Changing a nanobody against a silkworm retinoic acid binding protein

The target was a cellular retinoic acid binding protein annotated as from Bombyx mori. Its site comprised helices, strands and the loops between them.

Target sequence: MVSIEGVYKRTKSDNYDAFLAEIGLNFLIRKAACMASSTLTISKSPEDKYTFKTETTMRTTSLEFKVGEDWVETMPGDNKVNCSATLEGNTLTIIQRPQDAPEKMITIVREFSDEGISVTMTIEKVVCKQFFTRQ

Starting nanobody: QVQLQESGGGLVQAGGSLRLSCAASGSISDFIVTGWYRQAPGKLRELVAAILYGISTVYADSVKGRFTISRDNAKNTVYLQMNSLKAEDTAVYYCNAETLYQFSSFDYWGQGTQVTVSS

In silico complex, binder last:
């Protein structure tokens, strides 16, 4: 069993612009997102609550959840997203379903290893793959 | 909620200069794209200039070399310096700021400021 806690930097990215375009993001926001560095810090509390802190150029966000417990994220503009997380072996799957557009469901599969995280993100038929190297 | 307020528009003769300002009510460093758009009568709104992550700039071809976008994070203000103005620059200029949280984007628009270039 590989520990999922740690600090990870994105070192590979494939098809990210097309993935963001399928989500509906405009060209400038996609260009900015594709240019940004990304560092993910994963920690876990004694109560098995995970914290995923993402640091990009000039922006830090956090996601907190317990595996097996659905939660709601509130995005800017008071947009709500229904979220779930499952962990099977070294594979963490997060599903995000916007309340106002549930057909725009995003699936994020993270496969953990000693080397880092293989990330597969899917919306509709568009697949983005990234790798985050363990620091 | 972030509110954007433009100022600095007005009437100017061709060849002249204007500096537009856009003051934000919240921290502008929270936005990954900030910029200026314009809309002339009977035309679609078009990008004029933008700053990505406060570092990279993008300009419409029609304004390159004449317009300069800049950002002052301490004052929460984005500027558009417009030099060598032409009649075709006449438009309402809008300030825009965009953020991305996870995979959701949200943007804010000012009410616009009129720029009129007389020939």
């Amino acid at each position: 069993m590989v520990s999922i806690e740690g600090v990870y930097k994105r070192t590979k990215s494939d098809n990210y612009d097309a993935f963001l375009a399928e989500i509906g993001l405009n060209f400038l926001i996609r260009k900015a997102a594709c240019m940004a560095s990304s560092t993910l810090t994963i920690s876990k509390s004694p109560e098995d609550k995970y914290t995923f802190k993402t640091e990009t150029t000039m922006r830090t966000t956090s996601l907190e959840f317990k595996v097996g417990e659905d939660w709601v994220e509130t995005m800017p503009g008071d947009n709500k997203v229904n979220c779930s997380a499952t962990l099977e072996g070294n594979t963490l799957t997060i599903i995000q379903r916007p309340q106002d557009a549930p057909e725009k469901m995003i699936t994020i599969v993270r496969e953990f290893s000693d080397e880092g995280i293989s990330v597969t993100m899917t919306i509709e038929k568009v697949v983005c793959k990234q790798f985050f190297t363990r620091q | 909620q972030v509110q954007l307020q433009e100022s600095g528009g007005g009437l100017v003769q061709a060849g002249g200069s204007l500096r537009l300002s856009c003051a934000a009510s919240g921290s502008i460093s929270d936005f990954i794209v900030t910029g200026w758009y314009r809309q002339a009568p009977g035309k679609l709104r078009e990008l004029v200039a933008a700053i990505l992550y406060g570092i990279s700039t993008v300009y419409a071809d029609s304004v390159k070399g004449r317009f300069t976008i800049s950002r002052d994070n301490a004052k929460n203000t984005v500027y558009l310096q417009m030099n060598s103005l032409k009649a075709e620059d006449t438009a309402v200029y809008y300030c825009n700021a965009e953020t991305l949280y996870q995979f959701s984007s949200f943007d804010y628009w000012g009410q616009g400021t009129q720029v009129t270039v007389s020939s």

All structures and outcomes here came from computation, and none from an assay. Numbering runs sequentially along each chain, without an antibody scheme. Each mutant was made from the running best and compared with it, and its changes were carried forward only where stated.

(1) V33T+F103N changed the binder's CDR1 Val33, which lay against target Leu28 and Ile29, and CDR3 Phe103, which sat among target Phe19, Leu20, Ile23, Ile106 and Met121. The pair likely disfavored complex formation, and strongly. No reliable pose emerged. Polar side chains probably suited these oily surfaces poorly, though neither change was isolated.

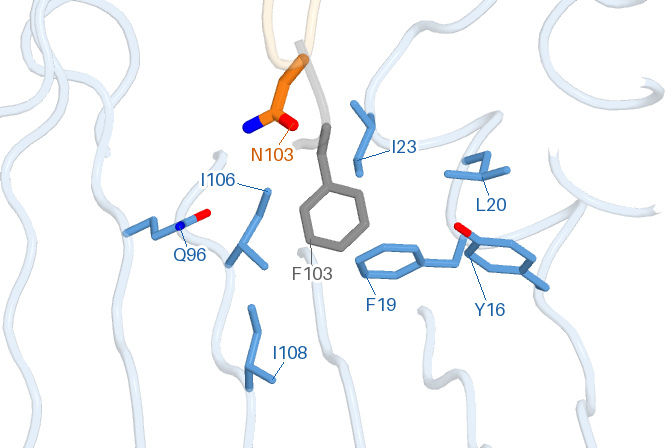
F103N near target Phe19, Leu20, Ile23 and Ile106, with the old side chain gray, the new one orange and target residues blue. These views use one predicted model apiece and draw its polar contacts as dashes; the text follows the consensus of the predictions, so the two can differ.

(2) Y101L+F103Y changed Phe103 and its CDR3 neighbor Tyr101, which touched target Thr61, Met75 and Pro76 and hydrogen-bonded to the Ser62 backbone. Once these were made, the binder was predicted to grip far more loosely. The pose shifted, Leu101 lost the hydrogen bond, and Tyr103 left target Leu20 and Ile23 while reaching Ile108. Burying a hydroxyl may have been costly.

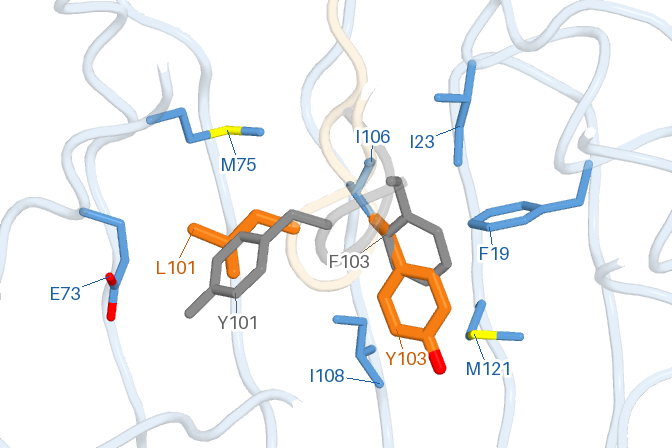
F103Y and Y101L with target Phe19, Ile23, Glu73, Met75 and Ile108.

(3) S29N+I55L+F103W+S104G changed Phe103, CDR3 Ser104 on target Met75, and CDR1 Ser29 and CDR2 Ile55, which grazed target Met58 and Thr57 respectively. The predicted outcome was a large loss of affinity. Trp103 kept the phenylalanine's partners and added target Ile108, but Gly104 left Met75 and binder Tyr101 lost its hydrogen bond. The larger ring or the flexible glycine may have unsettled the loop.

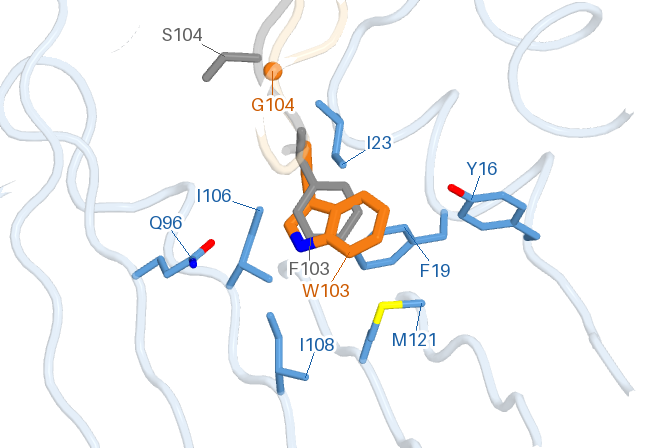
F103W and S104G with target Phe19, Ile23, Ile106, Ile108 and Met121.

(4) I32M+L52G+Y53H+Y101R changed Tyr101 and three residues facing a target helix. CDR1 Ile32 touched target Ile29 and Ala32; in CDR2, Leu52 touched Leu28, Lys31 and Ala32, and Tyr53 touched Ala32, Ala36, Thr57 and Met58. Modelled binding deteriorated greatly. Without a trustworthy pose, lost hydrophobic packing was only a plausible explanation.

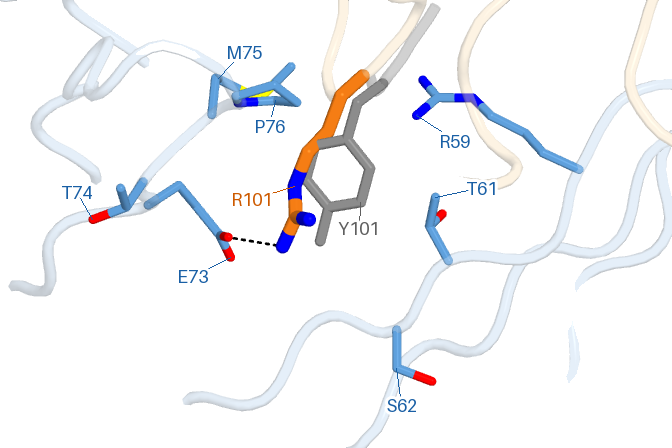
Y101R with target Arg59, Thr61, Met75 and Pro76.

(5) V58E+F106Q changed CDR2 Val58, which touched target Leu28, and CDR3 Phe106, which rested on target Pro76 and Gly77. This mutant's predicted binding was stronger, and it became the running best. Glu58 kept Leu28 and formed a salt bridge with target Lys31, while Gln106 hydrogen-bonded to the Gly77 backbone. Either polar pairing could have helped.

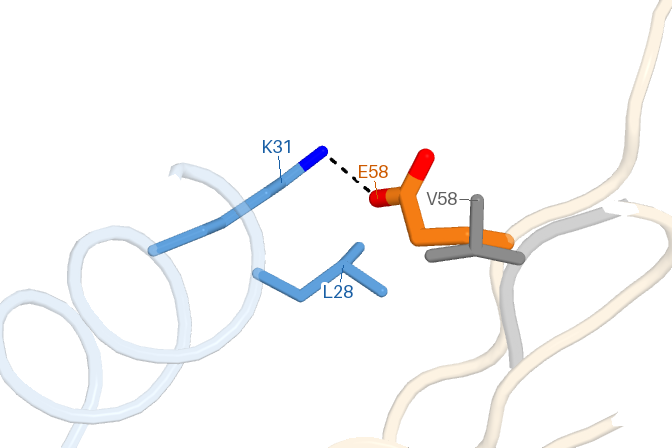
V58E with target Leu28 and Lys31.

(6) F31W+S105V changed CDR1 Phe31, which brushed target Met58, and CDR3 Ser105, which brushed target Leu25 and Ile29. Carrying both, the binder formed a weaker predicted interaction. Trp31 remained peripheral and Val105 settled against Leu25 and Ile29, but binder Ile32 lost target Ala32. Added bulk may have disturbed the neighboring fit.

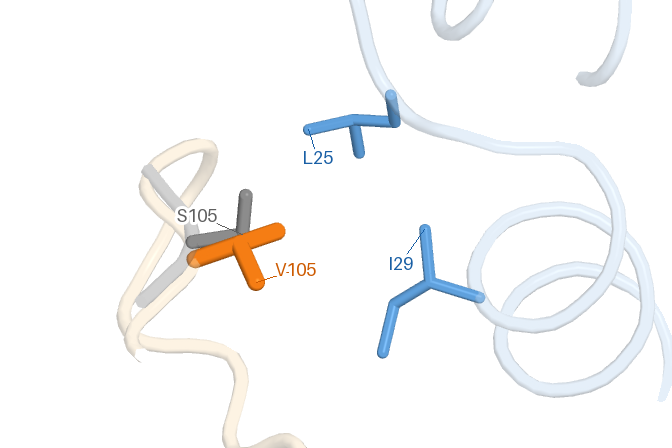
S105V with target Leu25 and Ile29.

(7) Y53F removed the hydroxyl from the CDR2 ring lying on target Ala32, Ala36, Thr57 and Met58. It likely left complex formation about the same. Phe53 kept all those partners except Thr57, suggesting that the hydroxyl contributed little.

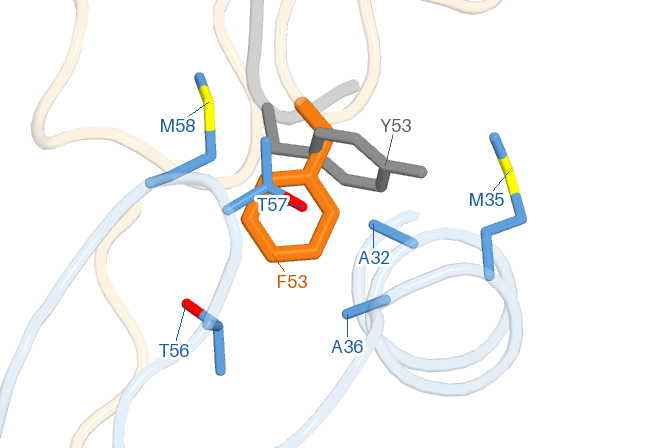
Y53F with target Ala32, Ala36, Thr57 and Met58.

(8) D30Y changed CDR1 Asp30, which had a backbone hydrogen bond with target Arg59. Once it was made, the binder was expected to grip about as tightly as the running best. Tyr30 only skimmed Arg59, so that bond appeared dispensable.

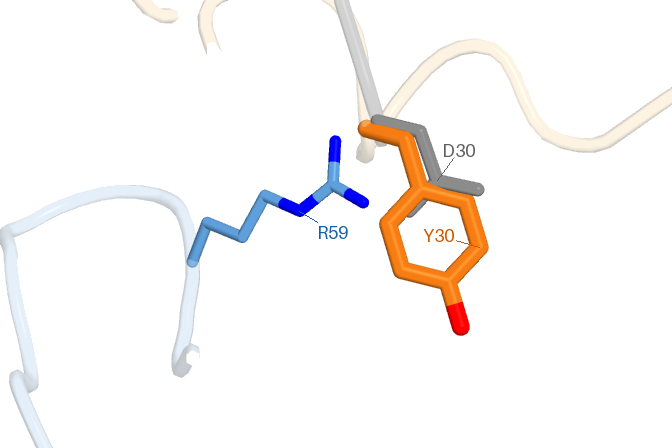
D30Y with target Arg59.

(9) S105Y enlarged only binder Ser105, at the fringe of target Leu25 and Ile29. The predicted outcome was a loss of affinity. Tyr105 leaned on Leu25, so the contacts did not explain the loss, although both this and the valine mutant hinted at limited room.

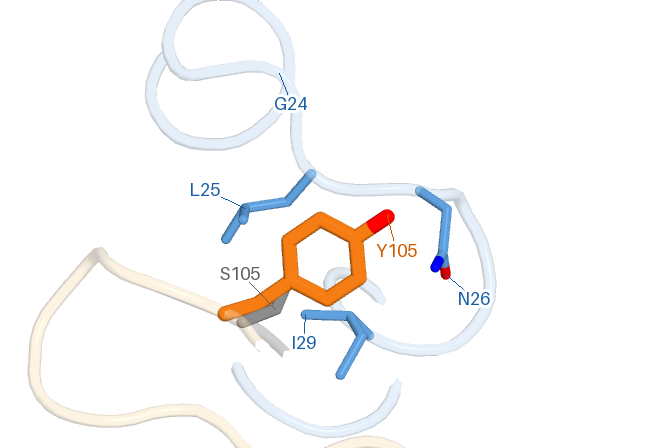
S105Y with target Gly24, Leu25, Asn26 and Ile29.

(10) S56I+E98S+L100V+F103L changed CDR2 Ser56, on target Met35, and three CDR3 residues. Glu98 touched target Ile29 and hydrogen-bonded to Asn26, Leu100 touched Leu25 and Ile29, and Phe103 occupied its hydrophobic pocket. Computed binding deteriorated sharply. Ile56 and Val100 kept their partners, but Ser98 lost the hydrogen bond, which binder Asp107 took up. Leu103 lost target Leu20 and Ile106, perhaps underfilling the pocket.

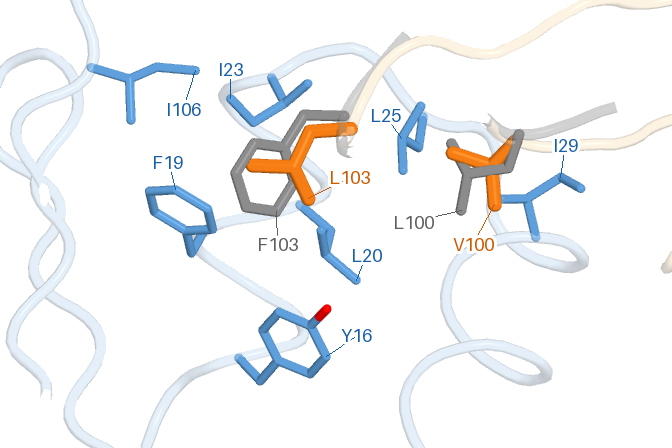
F103L and L100V with target Phe19, Leu20, Ile23, Leu25, Ile29 and Ile106.

(11) A50P+Y53R+E58R+S105R changed CDR2 Ala50, marginally touching target Leu28, together with Tyr53 by target Ala32 and Met58, Glu58 on target Lys31, and Ser105 near target Leu25. This mutant's modelled binding was far weaker. The pose moved, bringing Pro50 and Arg58 onto target Phe27 and Arg105 onto Gly24 and Leu25. Arg53 found no stable partner and the salt bridge vanished. Positive charge probably suited neither the nonpolar patch nor Lys31.

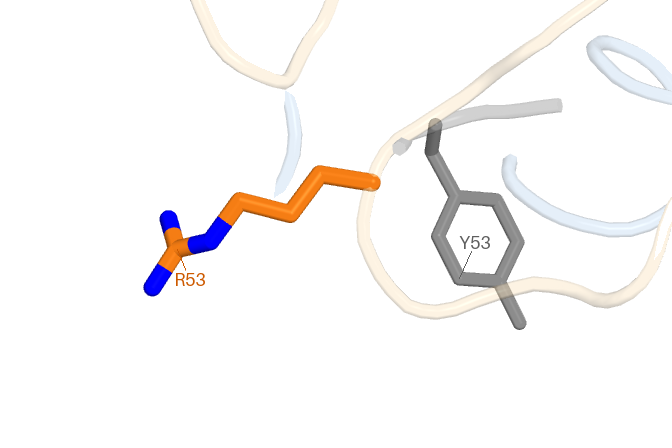
Y53R, with the earlier binder overlaid on the mutant's pose and no target residue near enough to draw.

(12) Y53L put an aliphatic side chain in place of the ring on target Ala32, Ala36, Thr57 and Met58. Carrying it, the binder formed a stronger predicted interaction and became the running best. Leu53 gave up Thr57 but gained target Met35. Since phenylalanine had made little difference, leucine's shape probably mattered more than losing the hydroxyl.

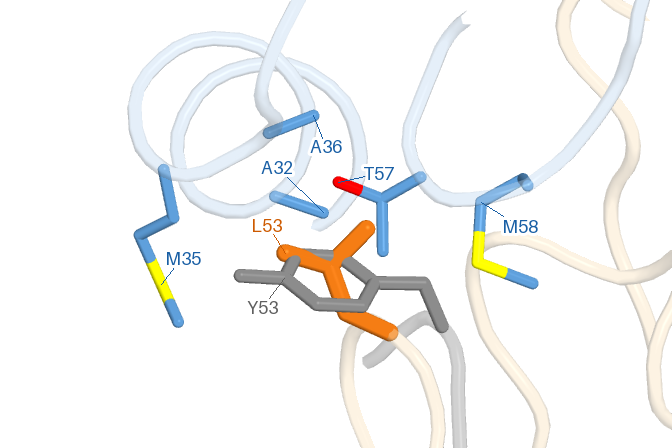
Y53L with target Ala32, Met35, Ala36 and Met58.

(13) L53I+Q106W changed binder Leu53, on target Ala32, Met35, Ala36 and Met58, and Gln106, which touched target Pro76 and bonded to the Gly77 backbone. The pair likely disfavored complex formation by a wide margin. Ile53 retained only Met58, although binder Ile55 moved onto Met35 and Ala36, and Trp106 packed without the hydrogen bond. Branching nearer the backbone at 53, or the lost bond, may have been responsible.

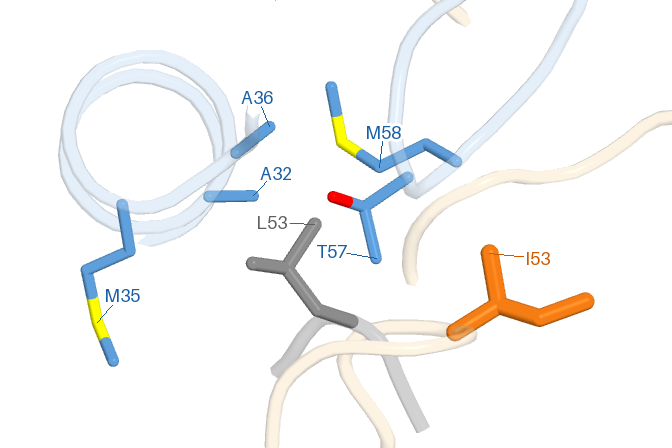
L53I with target Ala32, Met35, Ala36 and Met58.

(14) S56Y changed CDR2 Ser56, by then only glancing off target Met35. Once it was made, the predicted grip roughly matched that of the running best. Tyr56 lay against Met35, but this extra packing apparently added little.

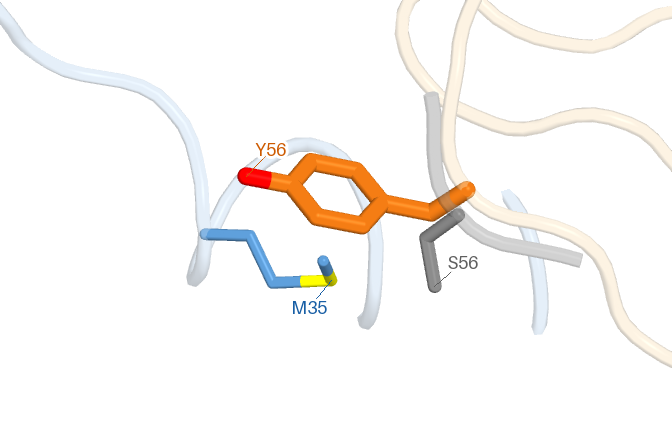
S56Y with target Met35.

(15) L53M+S105F changed binder Leu53 in its nonpolar patch and Ser105 beside target Leu25 and Ile29. The predicted outcome was a loss of affinity. Met53 traded target Met35 for Thr57, and Phe105 rested on Leu25. Tyrosine at 105 had been unfavorable alone, so the ring might have accounted for this without any fault in the methionine.

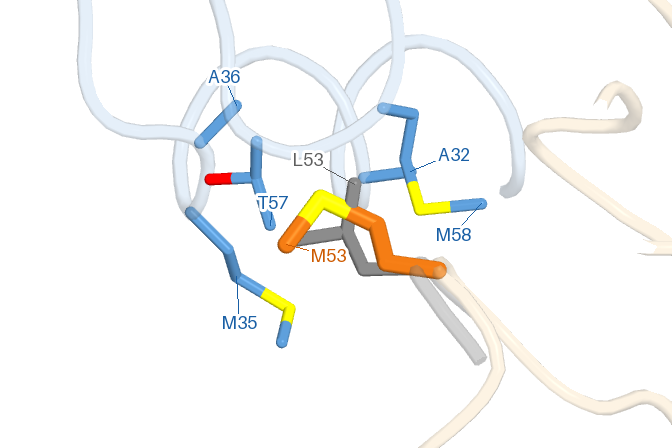
L53M with target Ala32, Met35, Ala36, Thr57 and Met58.

(16) E58V+L100V changed binder Glu58, which touched target Leu28 and paired with Lys31, and Leu100, on target Leu25 and Ile29. Predicted binding deteriorated. Val58 still touched Lys31 but could form no salt bridge, and Val100 lost Leu25 despite gaining a backbone hydrogen bond with target Arg59. Either loss could have mattered.

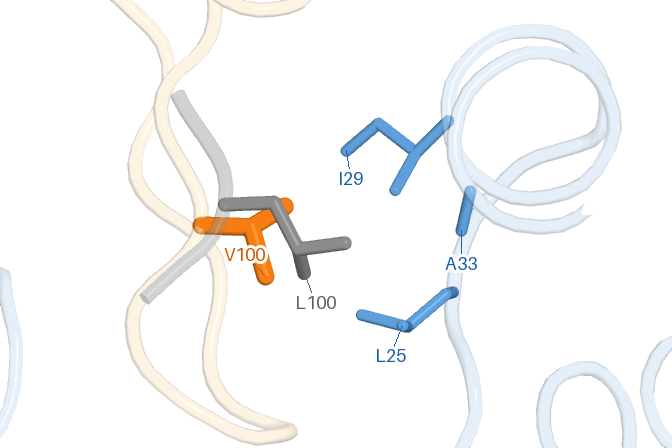
L100V with target Leu25, Ile29 and Ala33.

(17) Y101D+S104G changed binder Tyr101, on target Thr61, Met75 and Pro76, and Ser104, on Met75. This mutant's computed binding was far weaker. Asp101 kept only Pro76, and Gly104 scarcely reached the target. Binder Phe103 left target Phe19, Leu20 and Ile23 for Glu73 and Met75, suggesting that its neighbors helped hold it in the pocket.

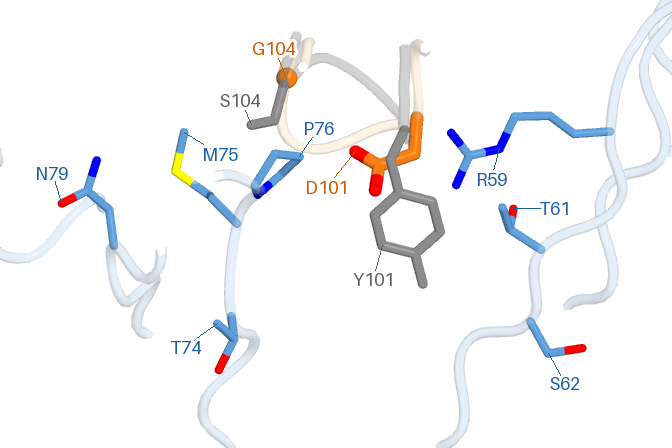
Y101D and S104G with target Thr61, Met75 and Pro76.

(18) F31M+G54A+T99E+Y101V changed binder Phe31, grazing target Met58; CDR2 Gly54, without a lasting contact; CDR3 Thr99, grazing target Arg59; and Tyr101, on target Thr61, Met75 and Pro76. Carrying these, the binder formed a stronger predicted interaction and became the running best. Met31 and Ala54 only brushed Met58. Glu99 formed a salt bridge with Arg59, Val101 touched Arg59 and Pro76, and binder Gln102 gained target Met75 and a hydrogen bond to Gln96. The new polar pairings plausibly helped, but no change was isolated.

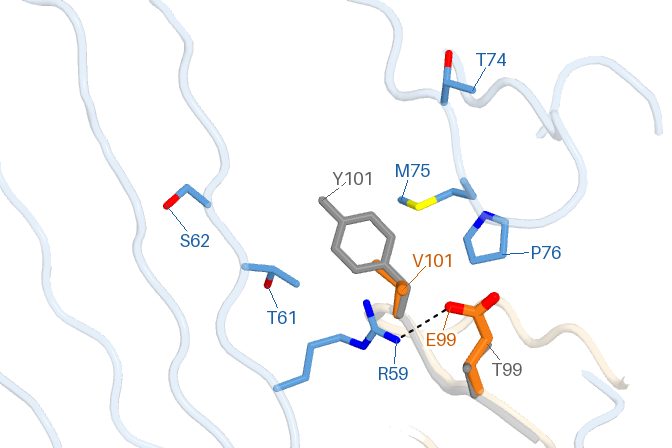
Y101V and T99E with target Arg59, Thr61, Met75 and Pro76.

The best design overall was mutant 18, carrying F31M+Y53L+G54A+V58E+T99E+Y101V+F106Q. It had a confidently modelled interface and was predicted to bind far better than the start.

Final nanobody: QVQLQESGGGLVQAGGSLRLSCAASGSISDMIVTGWYRQAPGKLRELVAAILLAISTEYADSVKGRFTISRDNAKNTVYLQMNSLKAEDTAVYYCNAEELVQFSSQDYWGQGTQVTVSS

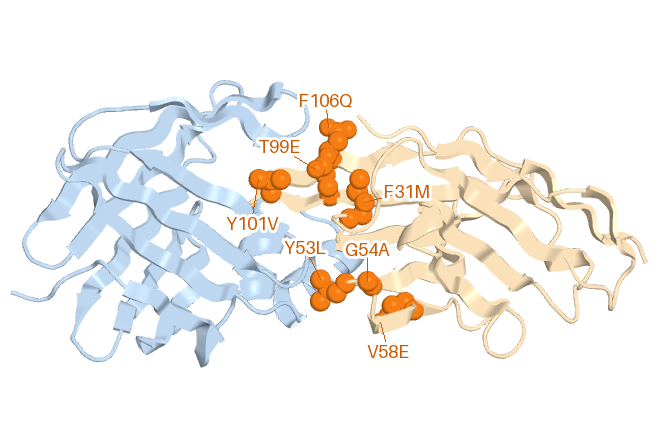
The whole final complex, with the target pale blue, the binder pale orange and side chains differing from the start as orange spheres.

The predictions favored a hydrophobic core with polar partners around it. Binder Phe103 filled the pocket of target Phe19, Leu20, Ile23, Ile106 and Met121, and every mutant replacing it fared far worse, though always with other changes present. Nonpolar binder residues at 32, 33, 47, 52 and 100 covered the target's surface from Leu25 to Ala33. Leucine at 53, against target Ala32, Met35, Ala36 and Met58, was the only improvement shown by a single change.

Around this core, the favored design placed Glu58 by target Lys31, Glu99 by Arg59, Glu98 by Asn26 and Gln102 by Gln96, with Val101 and Gln106 on Pro76. Binder positions 30 and 56 tolerated tyrosine without benefit. The predictions argued against enlarging Ser105 and, less certainly because the changes came in groups, against glycine at 104, charge at 53 or 101, and giving up the acid at 58.